# Antibody replacements against yeast DSS4

The target is protein DSS4 from Saccharomyces cerevisiae: MSKATCSFEGCHSAVITINDDNIINLPEQVHSEFKLLENRTMRDATPSESNFLVVPDVWDFDNVGVSREIPSSILGDLSDKSDFVFEYGNSSWKIKKCLKYLICADCDKGPIGIICKVQDQTKNEERVLHLLSLRSLQIMGRN

The starting antibody Fv, numbered sequentially along each chain, is: VH: QITLKESGPTLVKPTQTLTLTCTVSGFSLTKIDVHWIRQPPGKALEWLGVIRFLGRTEYNAAFMSRLTITKDNSKNQVVLTMNNMDPVDTATYYCARSDPFTFALDYWGQGTLVTVSS VL: DIQMTQSPSSLSASVGDRVTITCKASQDISDYLAWYQQKPGKAPKLLIYDADTRQTGVPDRFSGSGYGTDFTFTISSLQPEDIATYFCQQEYDVRYTFGQGTKLEIK

Predicted structure:
């Protein structure tokens, strides 16, 4: 199983063990709109998309906390971003709002992900999900 | 059942070192930050410092020269050490916890009154 | 350090009254503000965090509002068991600071 670690020099703390079943794809604009940290050694092969990990139980994080900084530009309603959608579980979800940033709790560097409000596109149901940006992290293979 | 409990001496002489232990249950010190706060009789709460779940510490600047917070994750203990006690340091001392997602001090110990006098 | 100033320092009200306490931060703290209740001889109890979010189990007569530097805590209909001192606290900086407290008494 792959692991994600903090990408900053002098840190490299373990963030989470990656569950491949929880990897989602979002448009590149999600990464840029939220100004997520770019790990320049971890470029995706498909530059129009960005991989995220859905973390359904926050206690599965080894080393994640919430940033105290909330950029005002990111708190707006995202309903008009029609392509901010992803498949997770047996449902299609749309990102409605970014609530908080996620950071490495060891060194406070990031942001490496978001806490967001999402809406099921077929049900009248909303949830809060934790999404880690795999482009923000150092990915360590099993070998 | 999340609990925190402060223990240690209740009477300390001026110039002595105070050592208080916060013993926790119902959560892991590897996931949760623990803070020390004090309250002089009839006065406001004063935040003293925090030991974060990965071991980093932050201290109130007014006390940092004489304050140390340490922990032992396997013993579920967080220890406050405060040097050179003075009668103005007479207060109820609390430990309290926060998690890295909400920051608020959601569970507190009952507190222990420490009196500093000759 | 971020200074937190509460008003009033003490307050006397009747059962059923609407009670309002204010808290002012010395700098913009976004919504990172908590409210605590402390009854005599007891540890503080968290009521509100993130300026307006009630902690689990807190009655809905307690509410908070504000953003930036000016924050308000409200008890919509005062009950006899609400006799306490109330504190605001900023959680914006890792070095937490508290307001001086507001002592609430029942007439």
């Amino acid at each position: 199983m792959s692991k994600a670690t903090c990408s900053f020099e002098g840190c490299h703390s373990a963030v989470i063990t990656i569950n491949d079943d929880n990897i989602i794809n979002l448009p590149e604009q999600v990464h840029s709109e939220f100004k997520l940290l770019e790990n320049r050694t971890m470029r995706d092969a498909t530059p129009s998309e960005s991989n995220f990990l859905v973390v359904p139980d926050v206690w599965d994080f080894d080393n994640v906390g919430v940033s105290r900084e909330i950029p005002s530009s990111i708190l707006g309603d995202l309903s008009d971003k029609s392509d901010f959608v992803f498949e997770y579980g047996n449902s299609s979800w749309k990102i409605k709002k970014c609530l908080k940033y996620l950071i490495c709790a060891d060194c406070d560097k990031g942001p490496i992900g978001i806490i967001c409000k999402v809406q099921d596109q077929t049900k009248n149901e909303e949830r809060v999900l934790h999404l880690l940006s795999l482009r923000s992290l150092q990915i360590m293979g099993r070998n | 059942q999340i609990t925190l409990k402060e223990s240690g001496p209740t009477l300390v002489k001026p110039t002595q070192t105070l050592t208080l232990t916060c013993t926790v249950s119902g959560f892991s010190l590897t996931k949760i930050d623990v803070h020390w706060i004090r309250q002089p009789p009839g006065k406001a709460l004063e935040w003293l410092g925090v030991i974060r779940f990965l071991g980093r510490t932050e201290y109130n600047a007014a006390f940092m020269s004489r304050l140390t917070i340490t922990k032992d994750n396997s013993k579920n203990q967080v220890v406050l050490t405060m040097n050179n006690m003075d009668p103005v340091d007479t207060a109820t001392y609390y430990c309290a916890r926060s998690d890295p997602f909400t920051f608020a001090l959601d569970y507190w110990g009952q507190g222990t009154l420490v009196t500093v006098s000759s | 350090d971020i200074q937190m100033t509460q008003s009033p320092s003490s307050l006397s009200a009747s059962v059923g009254d609407r009670v309002t306490i204010t808290c002012k931060a010395s700098q913009d703290i976004s919504d990172y503000l908590a409210w605590y209740q402390q009854k005599p001889g007891k540890a503080p109890k968290l009521l509100i965090y993130d300026a307006d979010t009630r902690q689990t189990g807190v009655p809905d007569r307690f509410s908070g509002s504000g953003y930036g530097t000016d924050f308000t805590f409200t008890i919509s209909s005062l009950q006899p068991e609400d006799i306490a001192t109330y504190f605001c606290q900023q959680e914006y900086d890792v070095r937490y600071t508290f307001g001086q407290g507001t002592k609430l008494e029942i007439k």

All structures and binding changes here are computed predictions, not laboratory measurements.

## 1. Heavy-chain F103E

The starting antibody is the first baseline. Its heavy-chain Phe103, in CDR-H3, rests against target Val66 and Arg68. Replacing it with glutamate is predicted to be damaging, so phenylalanine stays. The new design cannot be placed reliably on the target. Although glutamate could in principle pair with arginine, this site probably needs a broad ring more than a charge.

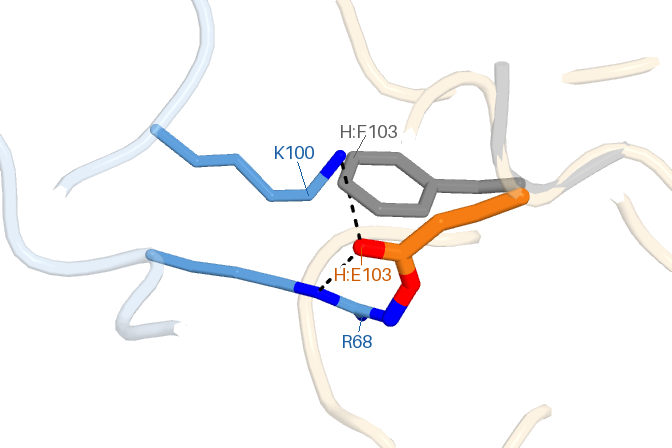
Heavy-chain F103E near target Arg68 and Lys100, with the old binder overlaid on the new pose, the old side chain gray, the new one orange and target residues blue. Here and below, any dashes link polar atoms that lie close in one sampled model; the text counts only contacts that most of the models share.

## 2. Heavy-chain L54R

In CDR-H2, heavy-chain Leu54 touches target Asn63, Ala105 and Asp106. With arginine there, predicted affinity rises, and this design becomes the baseline. The arginine gives up Ala105 but keeps the other neighbours and forms a salt bridge with Asp106. That pairing plausibly outweighs a backbone hydrogen bond lost between light-chain Tyr92 and target Arg68.

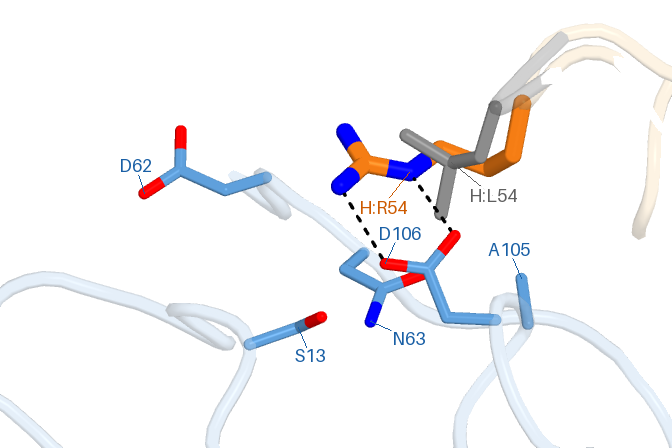
Heavy-chain L54R beside target Asn63, Ala105 and Asp106.

## 3. Heavy-chain D33Y+F53L+R54I

Heavy-chain Asp33, in CDR-H1, has no steady target contact. In CDR-H2, Phe53 touches target Ala105, while Arg54 meets target Asn63 and pairs with Asp106. The modelled interface improves slightly, and all three replacements enter the baseline.

Heavy-chain Tyr33 hydrogen-bonds to the backbone of target Ala105, and Leu53 lies against target Asn63. Heavy-chain Ile54 cannot keep the salt bridge, but touches target Asp106 and bonds to it through its own backbone. Elsewhere, heavy-chain Lys31 gains a salt bridge to target Asp62, while heavy-chain Arg56 loses its bridge to target Asp108. This design alone cannot assign credit among the replacements.

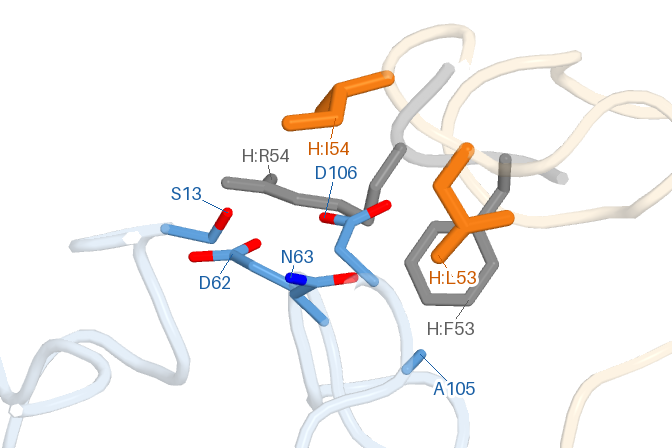
Heavy-chain F53L+R54I near target Asn63, Ala105 and Asp106, with the old binder overlaid on the new pose.

## 4. Heavy-chain Y33N

Asparagine replaces heavy-chain Tyr33, which bonds to the backbone of target Ala105. The result is expected to be a weaker binder, and tyrosine is retained. Asparagine finds no steady partner, and light-chain Tyr32 loses its hydrogen bonds to target Ser67 and Lys100. Though polar, asparagine is probably too short to span the gap.

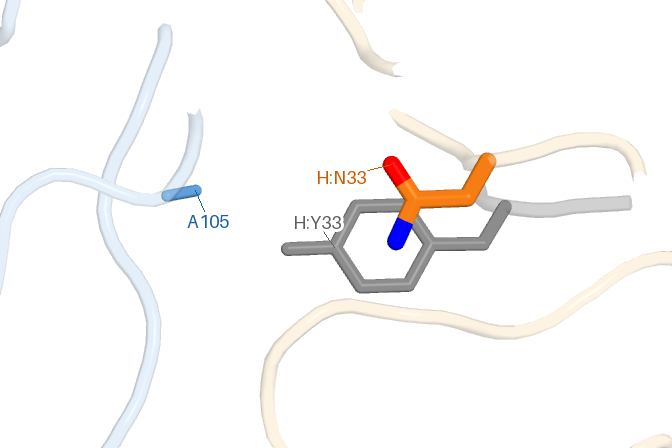
Heavy-chain Y33N and target Ala105.

## 5. Light-chain Y96W

Light-chain Tyr96, in CDR-L3, only grazes target Arg68. Tryptophan here is expected to hurt, so the baseline stands. The larger ring makes equally marginal contact, while heavy-chain Arg52 and light-chain Tyr32 lose their bonds to the target backbone at Ala105 and Ser67, respectively. The added bulk may shift neighbouring loops without supplying useful contact.

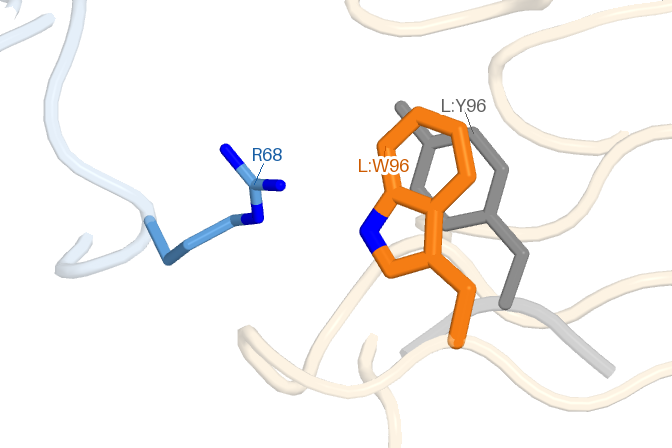
Light-chain Y96W beside target Arg68.

## 6. Heavy-chain R56I+T102M + light-chain Y96K

Heavy-chain Arg56, in CDR-H2, bonds to the backbone of target Asp106. Heavy-chain Thr102, in CDR-H3, has no steady contact, and light-chain Tyr96 brushes target Arg68. Predicted affinity falls slightly, and none of the replacements is kept.

Isoleucine touches target Asp106 without the hydrogen bond, methionine scarcely reaches target Arg68, and lysine has no lasting partner. The salt bridge from heavy-chain Lys31 also disappears, along with some CDR-H3 aromatic packing. These losses may explain the decline, but no single replacement can be blamed.

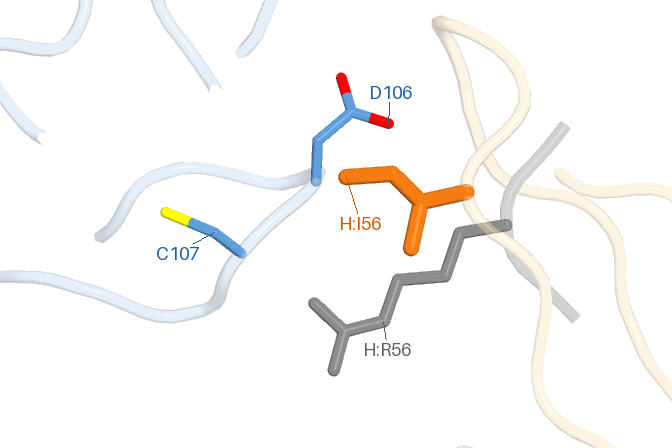
Heavy-chain R56I near target Asp106 and Cys107.

## 7. Heavy-chain K31N

Heavy-chain Lys31, in CDR-H1, bonds to the backbones of target Trp59 and Phe61 and pairs with Asp62. With asparagine, the modelled interface deteriorates, so lysine stays. The new residue only skims target Phe61 and Asp62, and heavy-chain Ile32 and Asp99 lose contact with target Trp59. Lysine's length and positive charge appear to secure this part of the interface.

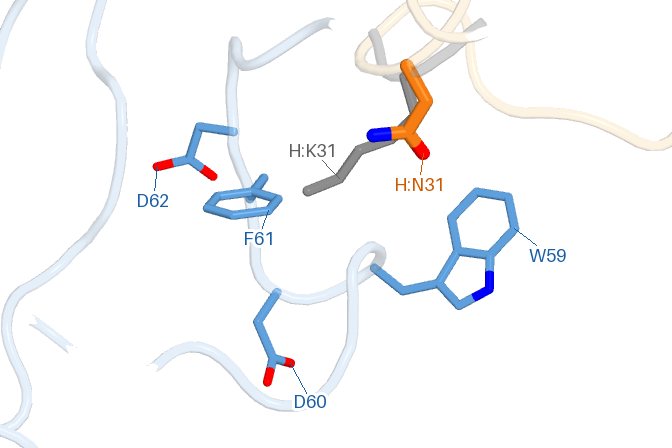
Heavy-chain K31N with target Trp59, Asp60, Phe61 and Asp62.

## 8. Heavy-chain F103W

Heavy-chain Phe103, still against target Val66 and Arg68, now becomes tryptophan. The replacement is predicted to be advantageous and joins the baseline. Tryptophan's contact centres on Arg68. Meanwhile, heavy-chain Tyr33 and Leu53 settle against target Ala105, and heavy-chain Arg52 against target Asp106.

Those extra contacts also appear in designs 5, 6 and 7, so they are unlikely to explain the gain alone. More plausibly, the broad, electron-rich indole suits arginine's flat, positively charged end, which also fits the poor outcome with glutamate.

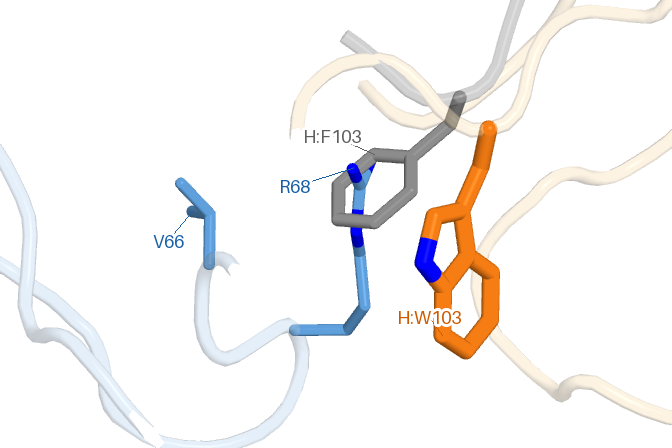
Heavy-chain F103W beside target Val66 and Arg68.

## 9. Heavy-chain L53F

This replacement restores the starting phenylalanine in place of heavy-chain Leu53, which touches target Asn63 and Ala105 and bonds through its backbone to Asp106. Predicted affinity falls, and leucine remains.

Phenylalanine keeps those contacts and adds packing against target Asp106. However, heavy-chain Lys31 loses its links to target Phe61 and Asp62, and heavy-chain Ile32 leaves target Trp59. The larger ring seems to gain local contact at the expense of CDR-H1.

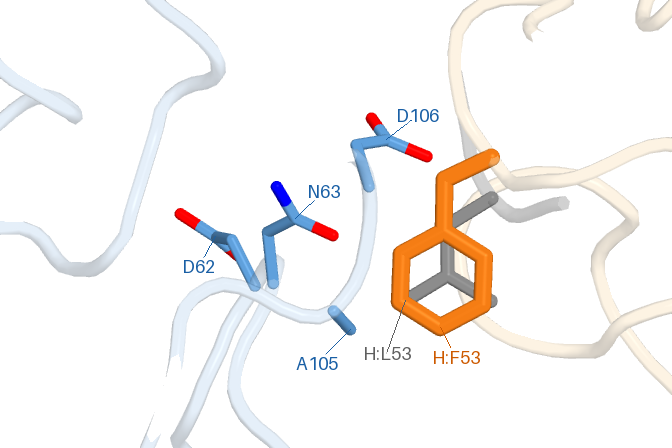
Heavy-chain L53F among target Asp62, Asn63, Ala105 and Asp106.

## 10. Heavy-chain T102N

In the current baseline, the backbone of heavy-chain Thr102 hydrogen-bonds to target Arg68. Asparagine is predicted to be damaging and is not carried forward. It makes only faint contact with Arg68. Light-chain Asp50 gains a salt bridge to that arginine, but heavy-chain Lys31 and Ile32 lose contacts with target Trp59. Threonine's branched side chain may help hold the loop in a shape that presents its backbone.

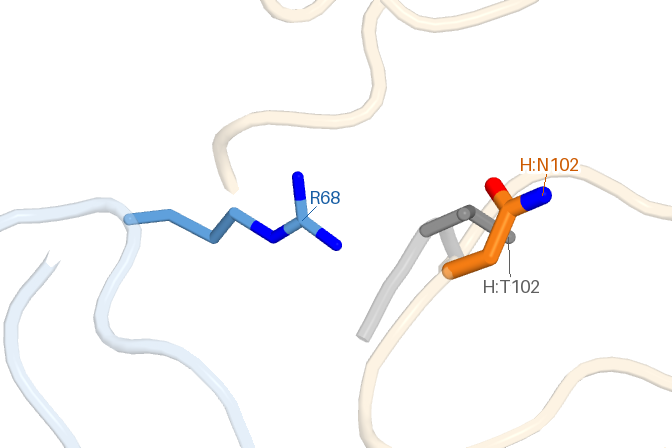
Heavy-chain T102N and target Arg68.

## 11. Heavy-chain Y33N

Asparagine is tried again, now in the baseline containing heavy-chain Trp103, where Tyr33 both lies against target Ala105 and bonds to its backbone. This design is expected to be a far weaker binder, so tyrosine stays. No dependable pose emerges for reading new contacts. The penalty may exceed that in design 4 because tyrosine now supplies packing as well as a hydrogen bond.

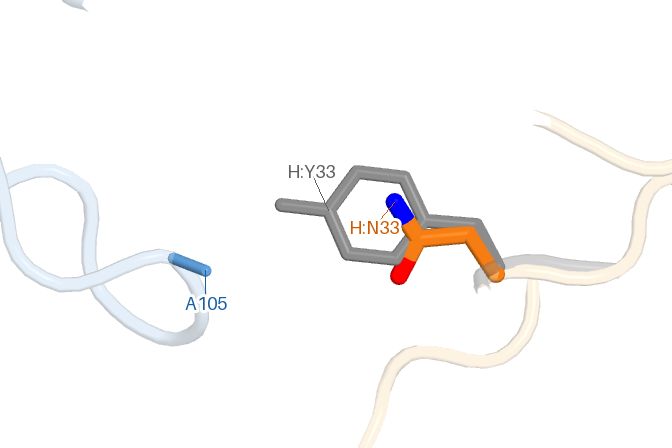
Heavy-chain Y33N shown with target Ala105.

## 12. Heavy-chain F101Y

Heavy-chain Phe101, in CDR-H3, nestles among target Val58, Phe61, Val64, Gly65 and Val66, with its backbone bonded to Arg68. Adding a hydroxyl to make tyrosine is expected to hurt, and the baseline is unchanged.

Tyrosine keeps these contacts and adds hydrogen bonds to the backbones of target Val58 and Val64, while light-chain Tyr32 loses its bond to target Ser67. The contacts do not readily explain the result. Possibly, stripping water from a hydroxyl in this largely nonpolar pocket costs more than the new bonds repay.

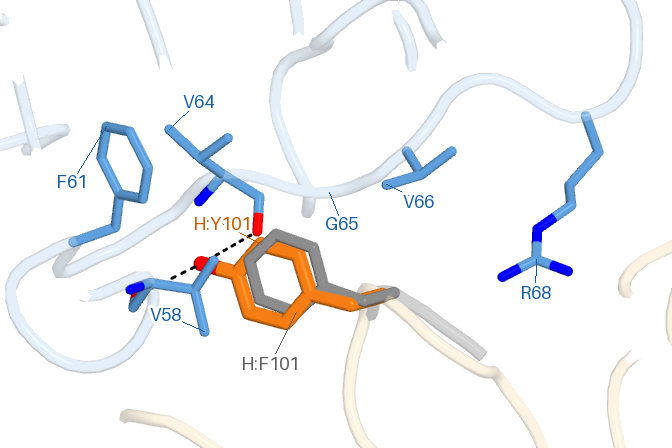
Heavy-chain F101Y among target Val58, Phe61, Val64, Gly65, Val66 and Arg68.

## 13. Heavy-chain K31W

Tryptophan replaces heavy-chain Lys31, the partner of target Asp62 and the Trp59 and Phe61 backbones. Predicted affinity falls sharply, and lysine is kept. The resulting pose is too uncertain to interpret. As with asparagine, losing the charged, flexible side chain is a likely cause, and the rigid ring may also be hard to accommodate.

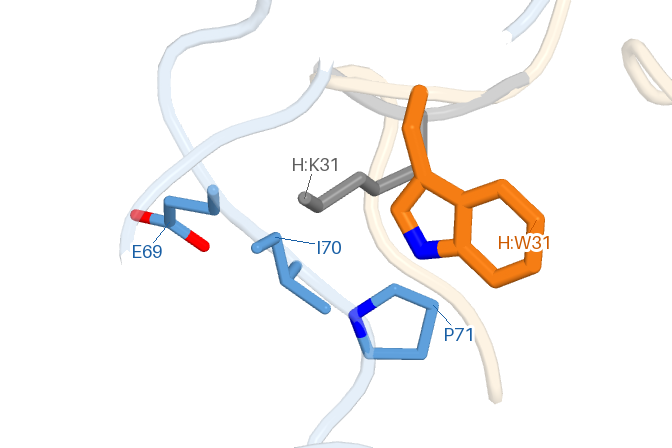
Heavy-chain K31W with target Glu69, Ile70 and Pro71, the old binder overlaid on the new pose.

## 14. Heavy-chain Y33H+I54L+T102N

Heavy-chain Tyr33 touches and bonds to target Ala105. Heavy-chain Ile54 meets target Ser13 and Asp106, and the heavy-chain Thr102 backbone bonds to target Arg68. With all three replaced, the modelled interface deteriorates, and the baseline holds.

Histidine keeps the packing but loses the hydrogen bond, leucine preserves isoleucine's contacts, and asparagine hardly reaches target Arg68. Contacts with target Trp59 are lost as in design 10. T102N is therefore a plausible contributor, though the effects of the other replacements cannot be separated.

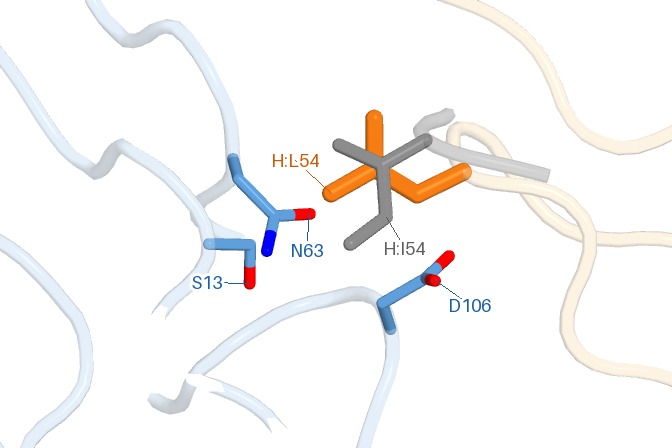
Heavy-chain I54L near target Ser13, Asn63 and Asp106.

## What the predictions favor against DSS4

The best design overall is design 8, carrying heavy-chain D33Y+F53L+L54I+F103W relative to the start: VH: QITLKESGPTLVKPTQTLTLTCTVSGFSLTKIYVHWIRQPPGKALEWLGVIRLIGRTEYNAAFMSRLTITKDNSKNQVVLTMNNMDPVDTATYYCARSDPFTWALDYWGQGTLVTVSS VL: DIQMTQSPSSLSASVGDRVTITCKASQDISDYLAWYQQKPGKAPKLLIYDADTRQTGVPDRFSGSGYGTDFTFTISSLQPEDIATYFCQQEYDVRYTFGQGTKLEIK

It is expected to be a far stronger binder than the starting antibody, although confidence in its modelled interface is only moderate.

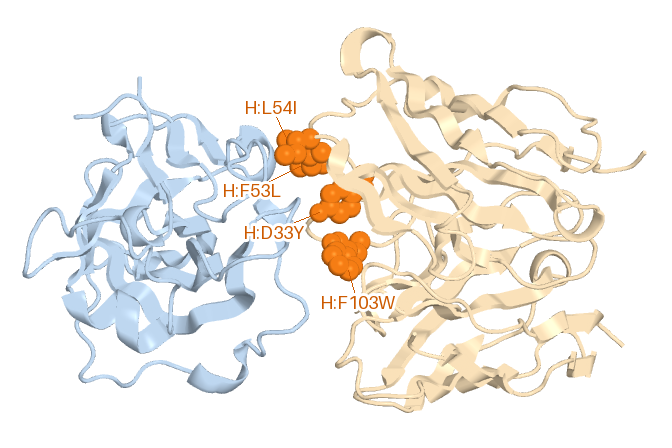
The final complex, with the target pale blue, the binder pale orange and side chains that differ from the start shown as orange spheres.

The predictions favor an aromatic CDR-H3, with heavy-chain Phe101 in the nonpolar pocket around target Phe61 and Val64, and heavy-chain Trp103 against target Arg68. That arginine also engages the heavy-chain Thr102 backbone, the rings of light-chain Tyr32 and Tyr92, and the negative charge of light-chain Glu91.

In CDR-H1, they favor side chains long enough to hydrogen-bond to the target backbone: positive heavy-chain Lys31, which also pairs with target Asp62, and heavy-chain Tyr33 at target Ala105. In CDR-H2, heavy-chain Arg52 pairs with target Asp108, and leucine is preferred to phenylalanine at position 53. Heavy-chain position 54 is less settled, since arginine helps alone while isoleucine arrives only in a combination.

The predictions argue against shortening heavy-chain residues 31 or 33, adding bulk at heavy-chain 31 or 53 or light-chain 96, and placing tyrosine at heavy-chain 101, asparagine at 102 or glutamate at 103. They also caution against judging a replacement by its own contacts alone, since a local gain can come with losses in other loops.